A short helical stretch with exposed methionine, leucine and histidine side chains beside small, partly polar residues poses a mixed chemical problem: a binder has to cover nonpolar surface while accommodating polar groups that would otherwise face water. Here that surface belonged to cytochrome c from Rhodocyclales, and the binder was an 85-residue minibinder. All structures and binding effects described here were predicted by computation, and none was measured.

Target sequence: MRKIAIVIGMLAFASLAQGADAGSPQTNYMLHCSGCHGVDGSGSPGAGIPTMVNTLGHFLRVSGGRDFLVQVPGTSQSALPNGAVAELLNWILGKFSPTEIPPGSSPYSEQEVARLRNQPLDDVPAFRAEIVGRLKGIGIVIE

Starting binder sequence: DWEAVETEKVKRKLKRIYEALRERRGLMGILIVRSKKDGKYYLNMNFAYGPYTKVFESDEGPEDGLREAYEEYAKDYLSEEELNQ

In the starting model, the binder met the target mainly through its β-strands. Binder W2, on strand 1, lay across target Q26, T27, M30 and L31. On strand 2, binder M28 rested against target C36, binder I30 made a backbone-to-backbone hydrogen bond with target G35, and binder L31 touched target S34. Binder Y42 and N44 on strand 3 and V55 on strand 4 gathered around the target's own L31. Binder N46 and T53 met target H32, and the binder's loop residue Y52 reached target Q77. This design was the initial lead. Every mutation below was made in the binder, on the current lead at the time.

The first mutant, E3A with A4E, underperformed the starting design in silico by a wide margin. Both positions lay on strand 1 and had only grazed target V39, and the mutant could not be placed reliably on the target. The pair in effect moved a negative charge one step along the strand, but such faint contacts did not explain so large a loss.

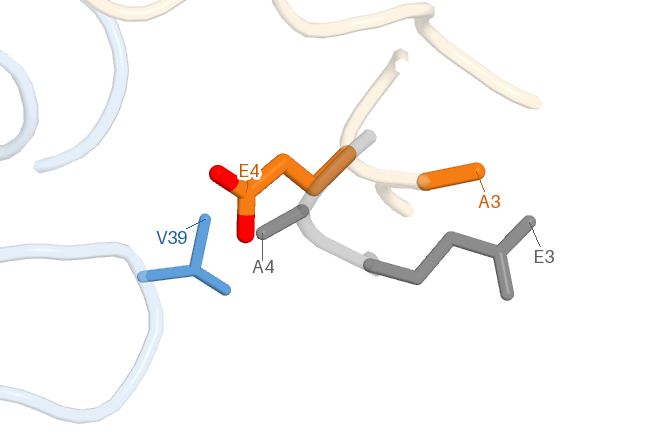
Binder mutations E3A and A4E near target V39, with old side chains in gray, new ones in orange and target residues in blue. Only one of the repeated predictions is pictured each time, with dashes for its possible hydrogen bonds; the text goes by what most predictions agree on, which may be fewer bonds.

N44Y with Y52T was predicted to diminish binding severely. Binder N44 had hydrogen-bonded to target S34 and to the backbone of target M30 and G35, while also touching target L31. Binder Y52 had rested against target Q77. No dependable complex emerged. A tyrosine ring may have been too bulky at 44, or threonine too short at 52, and the two effects could not be separated.

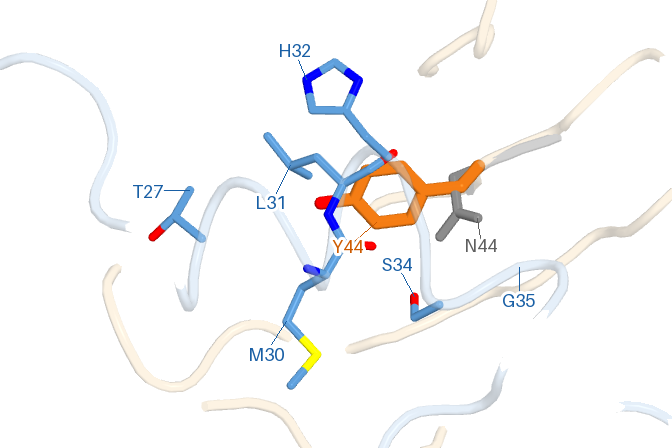
N44Y laid onto the earlier design's pose, with target T27, M30, L31, H32, S34 and G35.

W2H alone was expected to reduce affinity sharply. The tryptophan had covered target Q26, T27, M30 and L31, whereas the histidine mutant found no convincing position on the target. Histidine is aromatic but smaller and more polar, so it probably could not replace the broad indole face over this patch.

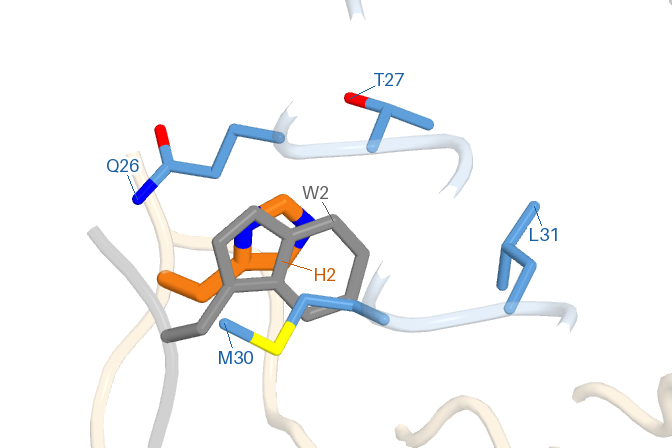
W2H superimposed on the earlier design's pose, beside target Q26, T27, M30 and L31.

Combining N46A and V55T gave a mutant that underperformed the current lead in silico. Binder N46, on strand 3, had hydrogen-bonded to the backbone of target H32 and leaned against target C36, and binder V55 had touched target L31. The new binding geometry was uncertain. Alanine removed the amide, and threonine put a hydroxyl where a methyl had been, so either could have contributed.

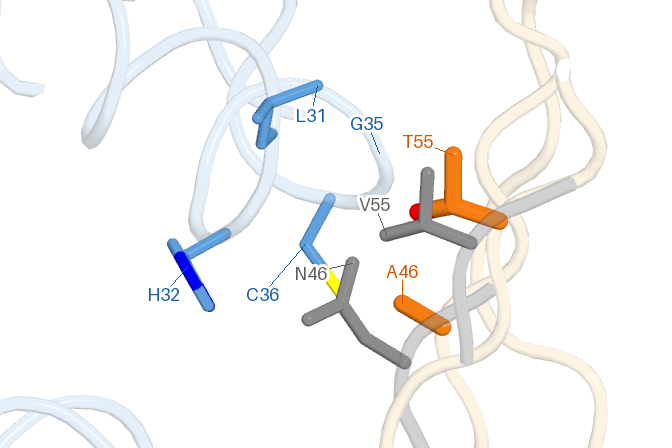
N46A and V55T with target L31, H32, G35 and C36.

A steep drop in binding was predicted for W2Q with N44D. The mutant, which had no trustworthy placement, gave up both the indole over the target helix and the amide that had bonded to target M30, S34 and G35. Unlike asparagine, charged aspartate cannot donate a side-chain hydrogen bond to a backbone carbonyl. Its share of the loss was unclear, since replacing W2 alone had already been costly.

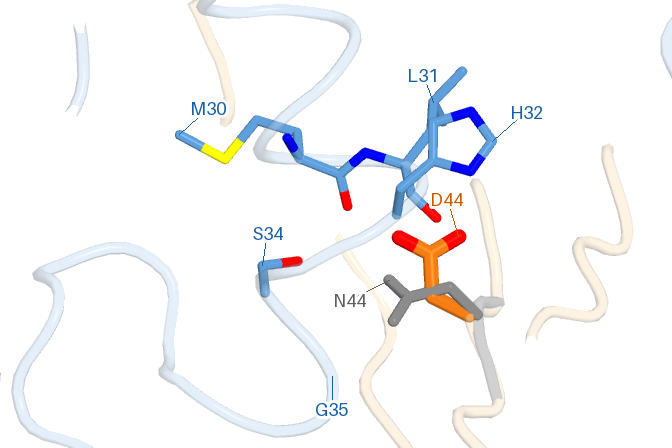
N44D laid onto the earlier design's pose, with target M30, L31, H32, S34 and G35.

T53L was predicted to boost binding, and this mutant became the current lead. Both threonine and leucine at this strand 4 position lay against target H32, but the binder shifted on the target, and W2 now also reached target A20. The longer, wholly nonpolar leucine probably covered the histidine better, although the shift itself may have contributed.

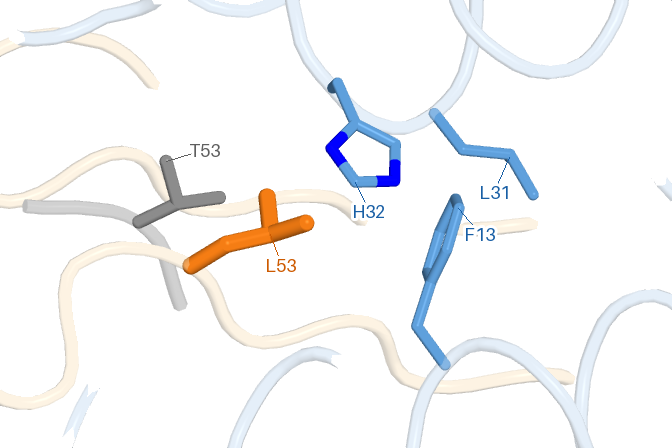
T53L with target F13, L31 and H32.

The binder mutation L31G was expected to reduce affinity relative to the new lead. The leucine on strand 2 had pressed against target S34, while glycine only brushed target G35. A new contact between binder A4 and target V39 did not make up the difference. Glycine removed the side chain and generally favors strands poorly, so both lost packing and a looser strand were plausible causes.

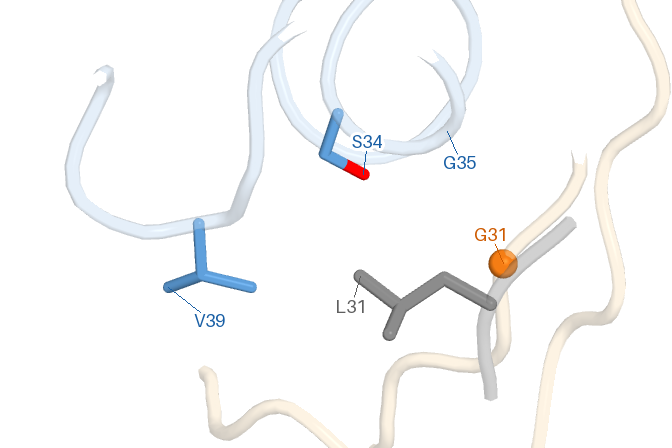
Binder L31G with target S34, G35 and V39.

W2F with P51E underperformed badly in silico. Binder W2 had spanned target A20, Q26, T27, M30 and L31, while P51 sat in a binder loop without lasting target contact. The mutant did not settle into a credible complex. Phenylalanine offered less ring surface than tryptophan, but removing the proline could also have altered the loop.

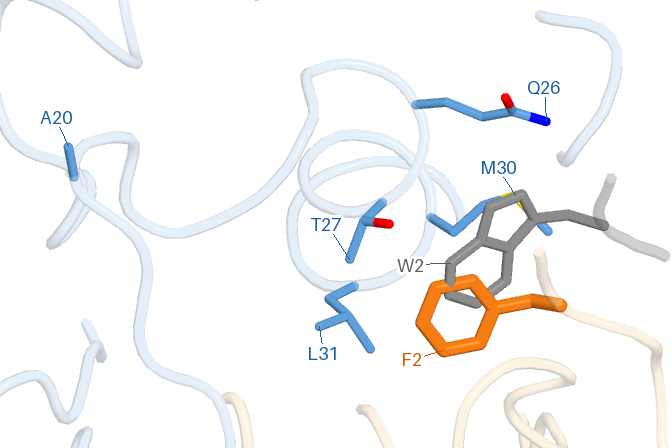
W2F with target A20, Q26, T27, M30 and L31.

For W2Y with G29Y, the expected reduction in affinity was large. Tyrosine replaced both the indole over the target helix and a strand 2 glycine that had skimmed target G35 and C36, and the resulting arrangement was unreliable. A ring at 29 might have crowded the neighboring backbone bond from binder I30 to target G35, though the change at 2 could have been enough by itself.

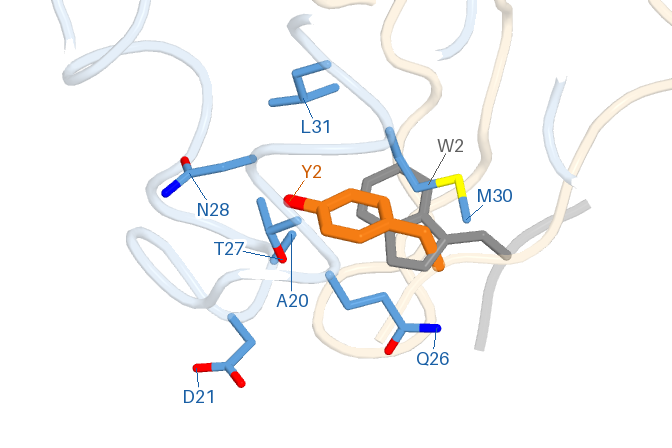
W2Y superimposed on the earlier design's pose, with target A20, D21, Q26, T27, N28, M30 and L31.

Y18K with N44M outperformed the current lead in silico, and both mutations were carried forward. Binder Y18, in helix 1, had only a glancing contact with target A47, and lysine kept no regular contact. M44 gave up the asparagine's hydrogen bonds but still lay against target L31, which binder L53 now touched as well. A flexible, nonpolar methionine may have suited that leucine well enough to outweigh the lost bonds, but the pair did not show which mutation earned the gain.

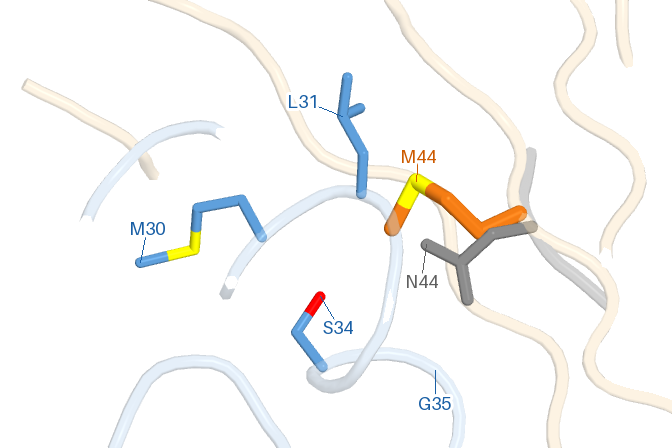
N44M with target M30, L31, S34 and G35.

L53S was predicted to diminish binding greatly. The leucine had bridged target L31 and H32, and with serine the binder had no well-defined place on the target. Together with the earlier threonine-to-leucine result, this suggested that the position needed nonpolar bulk that a short hydroxyl side chain could not supply.

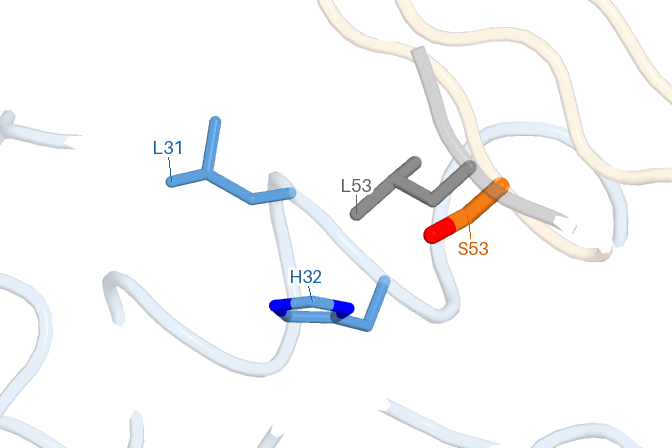
L53S with target L31 and H32.

When L53S was paired with V55I, the mutant underperformed the current lead in silico by a long way. Binder S53 lost target L31 and only grazed target H32. Binder I55 sat more firmly against target L31 than the valine, which had lightly touched target L16 and L31. A salt bridge from binder K37 to target D21 also disappeared. The serine had been enough for a large loss by itself, and isoleucine did not rescue it.

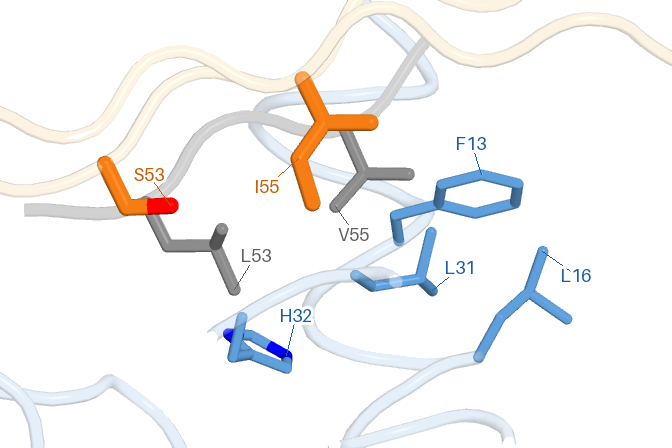
V55I and L53S with target F13, L16, L31 and H32.

On its own, V55L was expected to reduce affinity drastically. The valine's light contacts with target L16 and L31 gave way to a complex too uncertain to interpret. Since both residues are nonpolar, shape was a likelier cause. Leucine branches farther from the backbone and generally favors strands less than the β-branched valine and isoleucine.

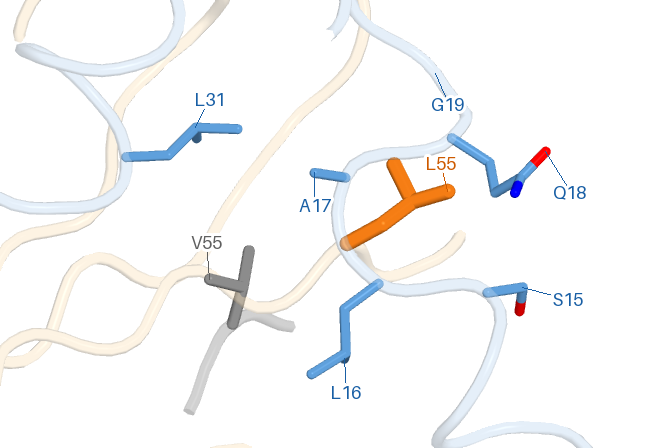
V55L laid onto the earlier design's pose, with target S15, L16, A17, Q18, G19 and L31.

A boost in binding was predicted for D38E with V55I, and this mutant took over as the current lead. Neither acid at binder loop position 38 held a persistent target contact, and I55 only brushed target L31. The salt bridge from binder K37 to target D21 was lost, as was the contact between binder L53 and target L31. These contacts did not explain the gain, and neither mutation could be credited alone.

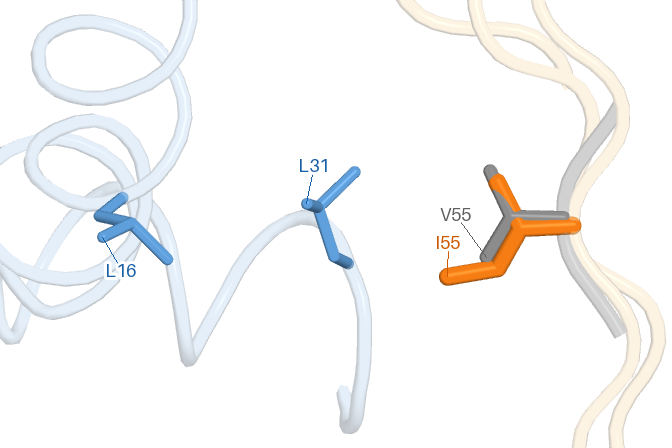
V55I with target L16 and L31.

M44D underperformed that lead in silico. Aspartate formed a hydrogen bond to target S34 but surrendered the methionine's contact with target L31. Nonpolar packing thus appeared to be worth more here than the new bond, perhaps because a carboxylate is costly to remove from water beside a leucine.

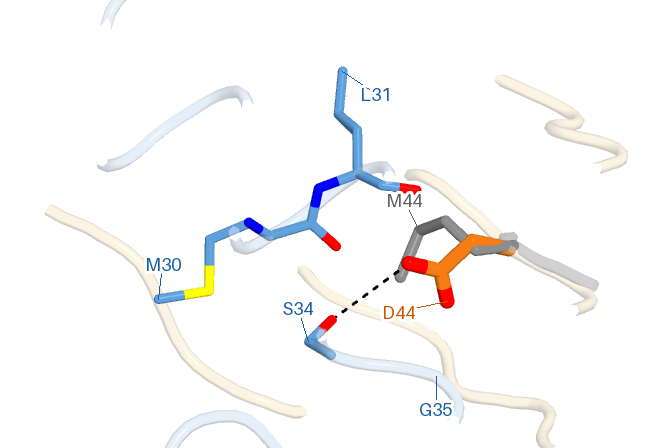
M44D with target M30, L31, S34 and G35.

G29H was predicted to diminish binding heavily. Glycine had just reached target G35 and C36, and the histidine mutant yielded no reliable bound arrangement. This time the change at 29 stood alone. As with tyrosine, a ring probably lacked room where strand 2 approached the target backbone.

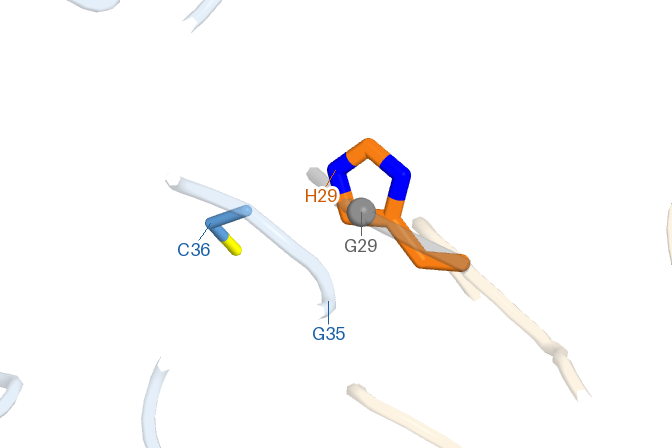
G29H with target G35 and C36.

N46M was expected to reduce affinity. Methionine spread over target H32, C33, G35 and C36, and binder K37 regained its contact and salt bridge with target D21, but the asparagine's hydrogen bond to the H32 backbone was gone. That bond, which alanine had also been unable to make, apparently mattered more than the wider contact.

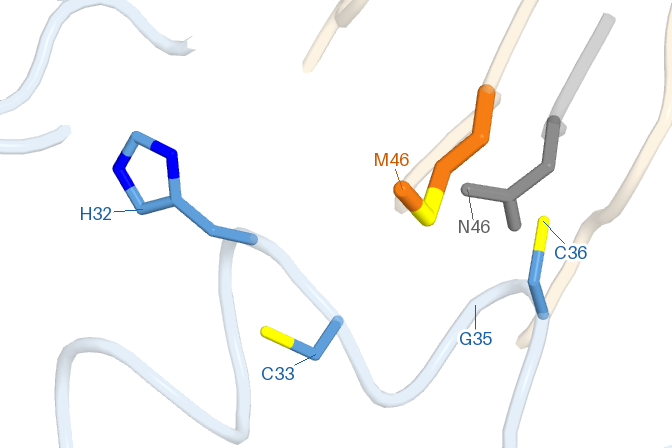
N46M with target H32, C33, G35 and C36.

With W2T, the predicted loss of binding was very large. Once the indole over target Q26, T27, M30 and L31 was removed, the binder could not be positioned with any certainty. Threonine suits a strand, but it was presumably much too small to cover this patch.

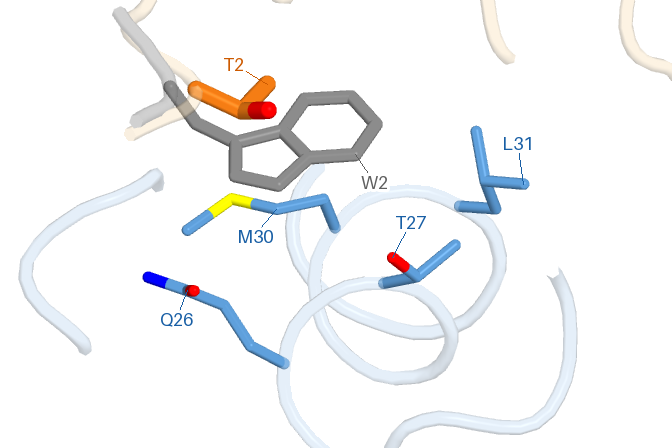
W2T superimposed on the earlier design's pose, with target Q26, T27, M30 and L31.

N46Y with L53T strongly underperformed the current lead in silico. Binder N46 had bonded to the backbone of target H32 and touched target C36, while binder L53 had lain against H32. No convincing complex formed. Both partners of that histidine changed at once, and the earlier results at each position suggested that either mutation could have hurt.

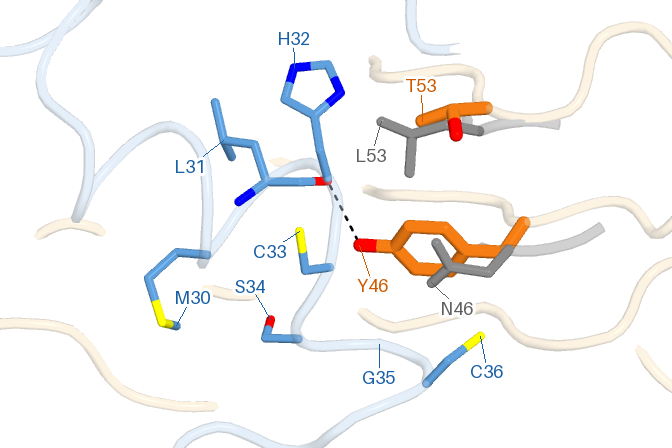
N46Y and L53T with target M30, L31, H32, C33, S34, G35 and C36.

The best design overall was therefore the lead reached with D38E and V55I, which carried Y18K, D38E, N44M, T53L and V55I relative to the start. It far outperformed the starting design in silico, and its interface was predicted with confidence.

Final binder sequence: DWEAVETEKVKRKLKRIKEALRERRGLMGILIVRSKKEGKYYLMMNFAYGPYLKIFESDEGPEDGLREAYEEYAKDYLSEEELNQ

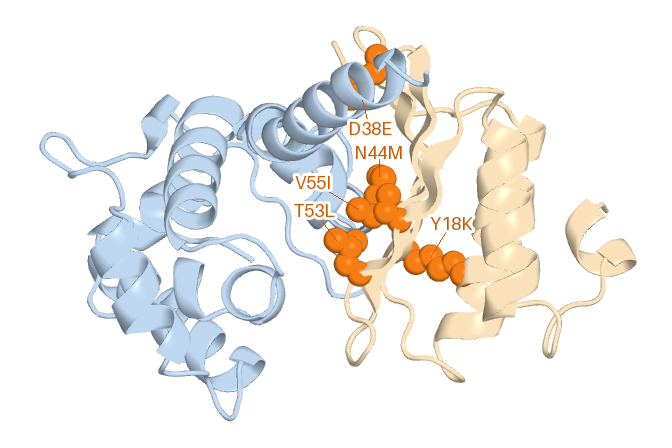
The whole final complex, with the target in pale blue, the binder in pale orange and the side chains that differ from the start as orange spheres.

For this target, the predictions favored a β-sheet that covered the helical stretch from Q26 to C36 with well-fitted nonpolar side chains and kept selected bonds to its backbone. They favored tryptophan at binder position 2 over target Q26, T27, M30 and L31, methionine at 44 against target L31, and leucine at 53 against target H32. Leucine at binder position 31 was preferred to glycine beside target S34. Position 46 did best with asparagine bonded to the target H32 backbone, and position 29 with glycine, next to the bond from binder I30 to target G35. At 55, the leads held the nonpolar, β-branched valine or isoleucine. Binder M28, Y42 and Y52 remained against target C36, L31 and Q77, respectively, but none was varied alone.

The predictions disfavored smaller side chains at 2, rings at 29, aspartate at 44, short polar residues at 53, leucine at 55 and loss of the amide at 46. They also favored judging each position by its own chemistry, since methionine in place of asparagine was part of a predicted gain at 44 but brought a predicted loss at 46, even though it touched more of the target there.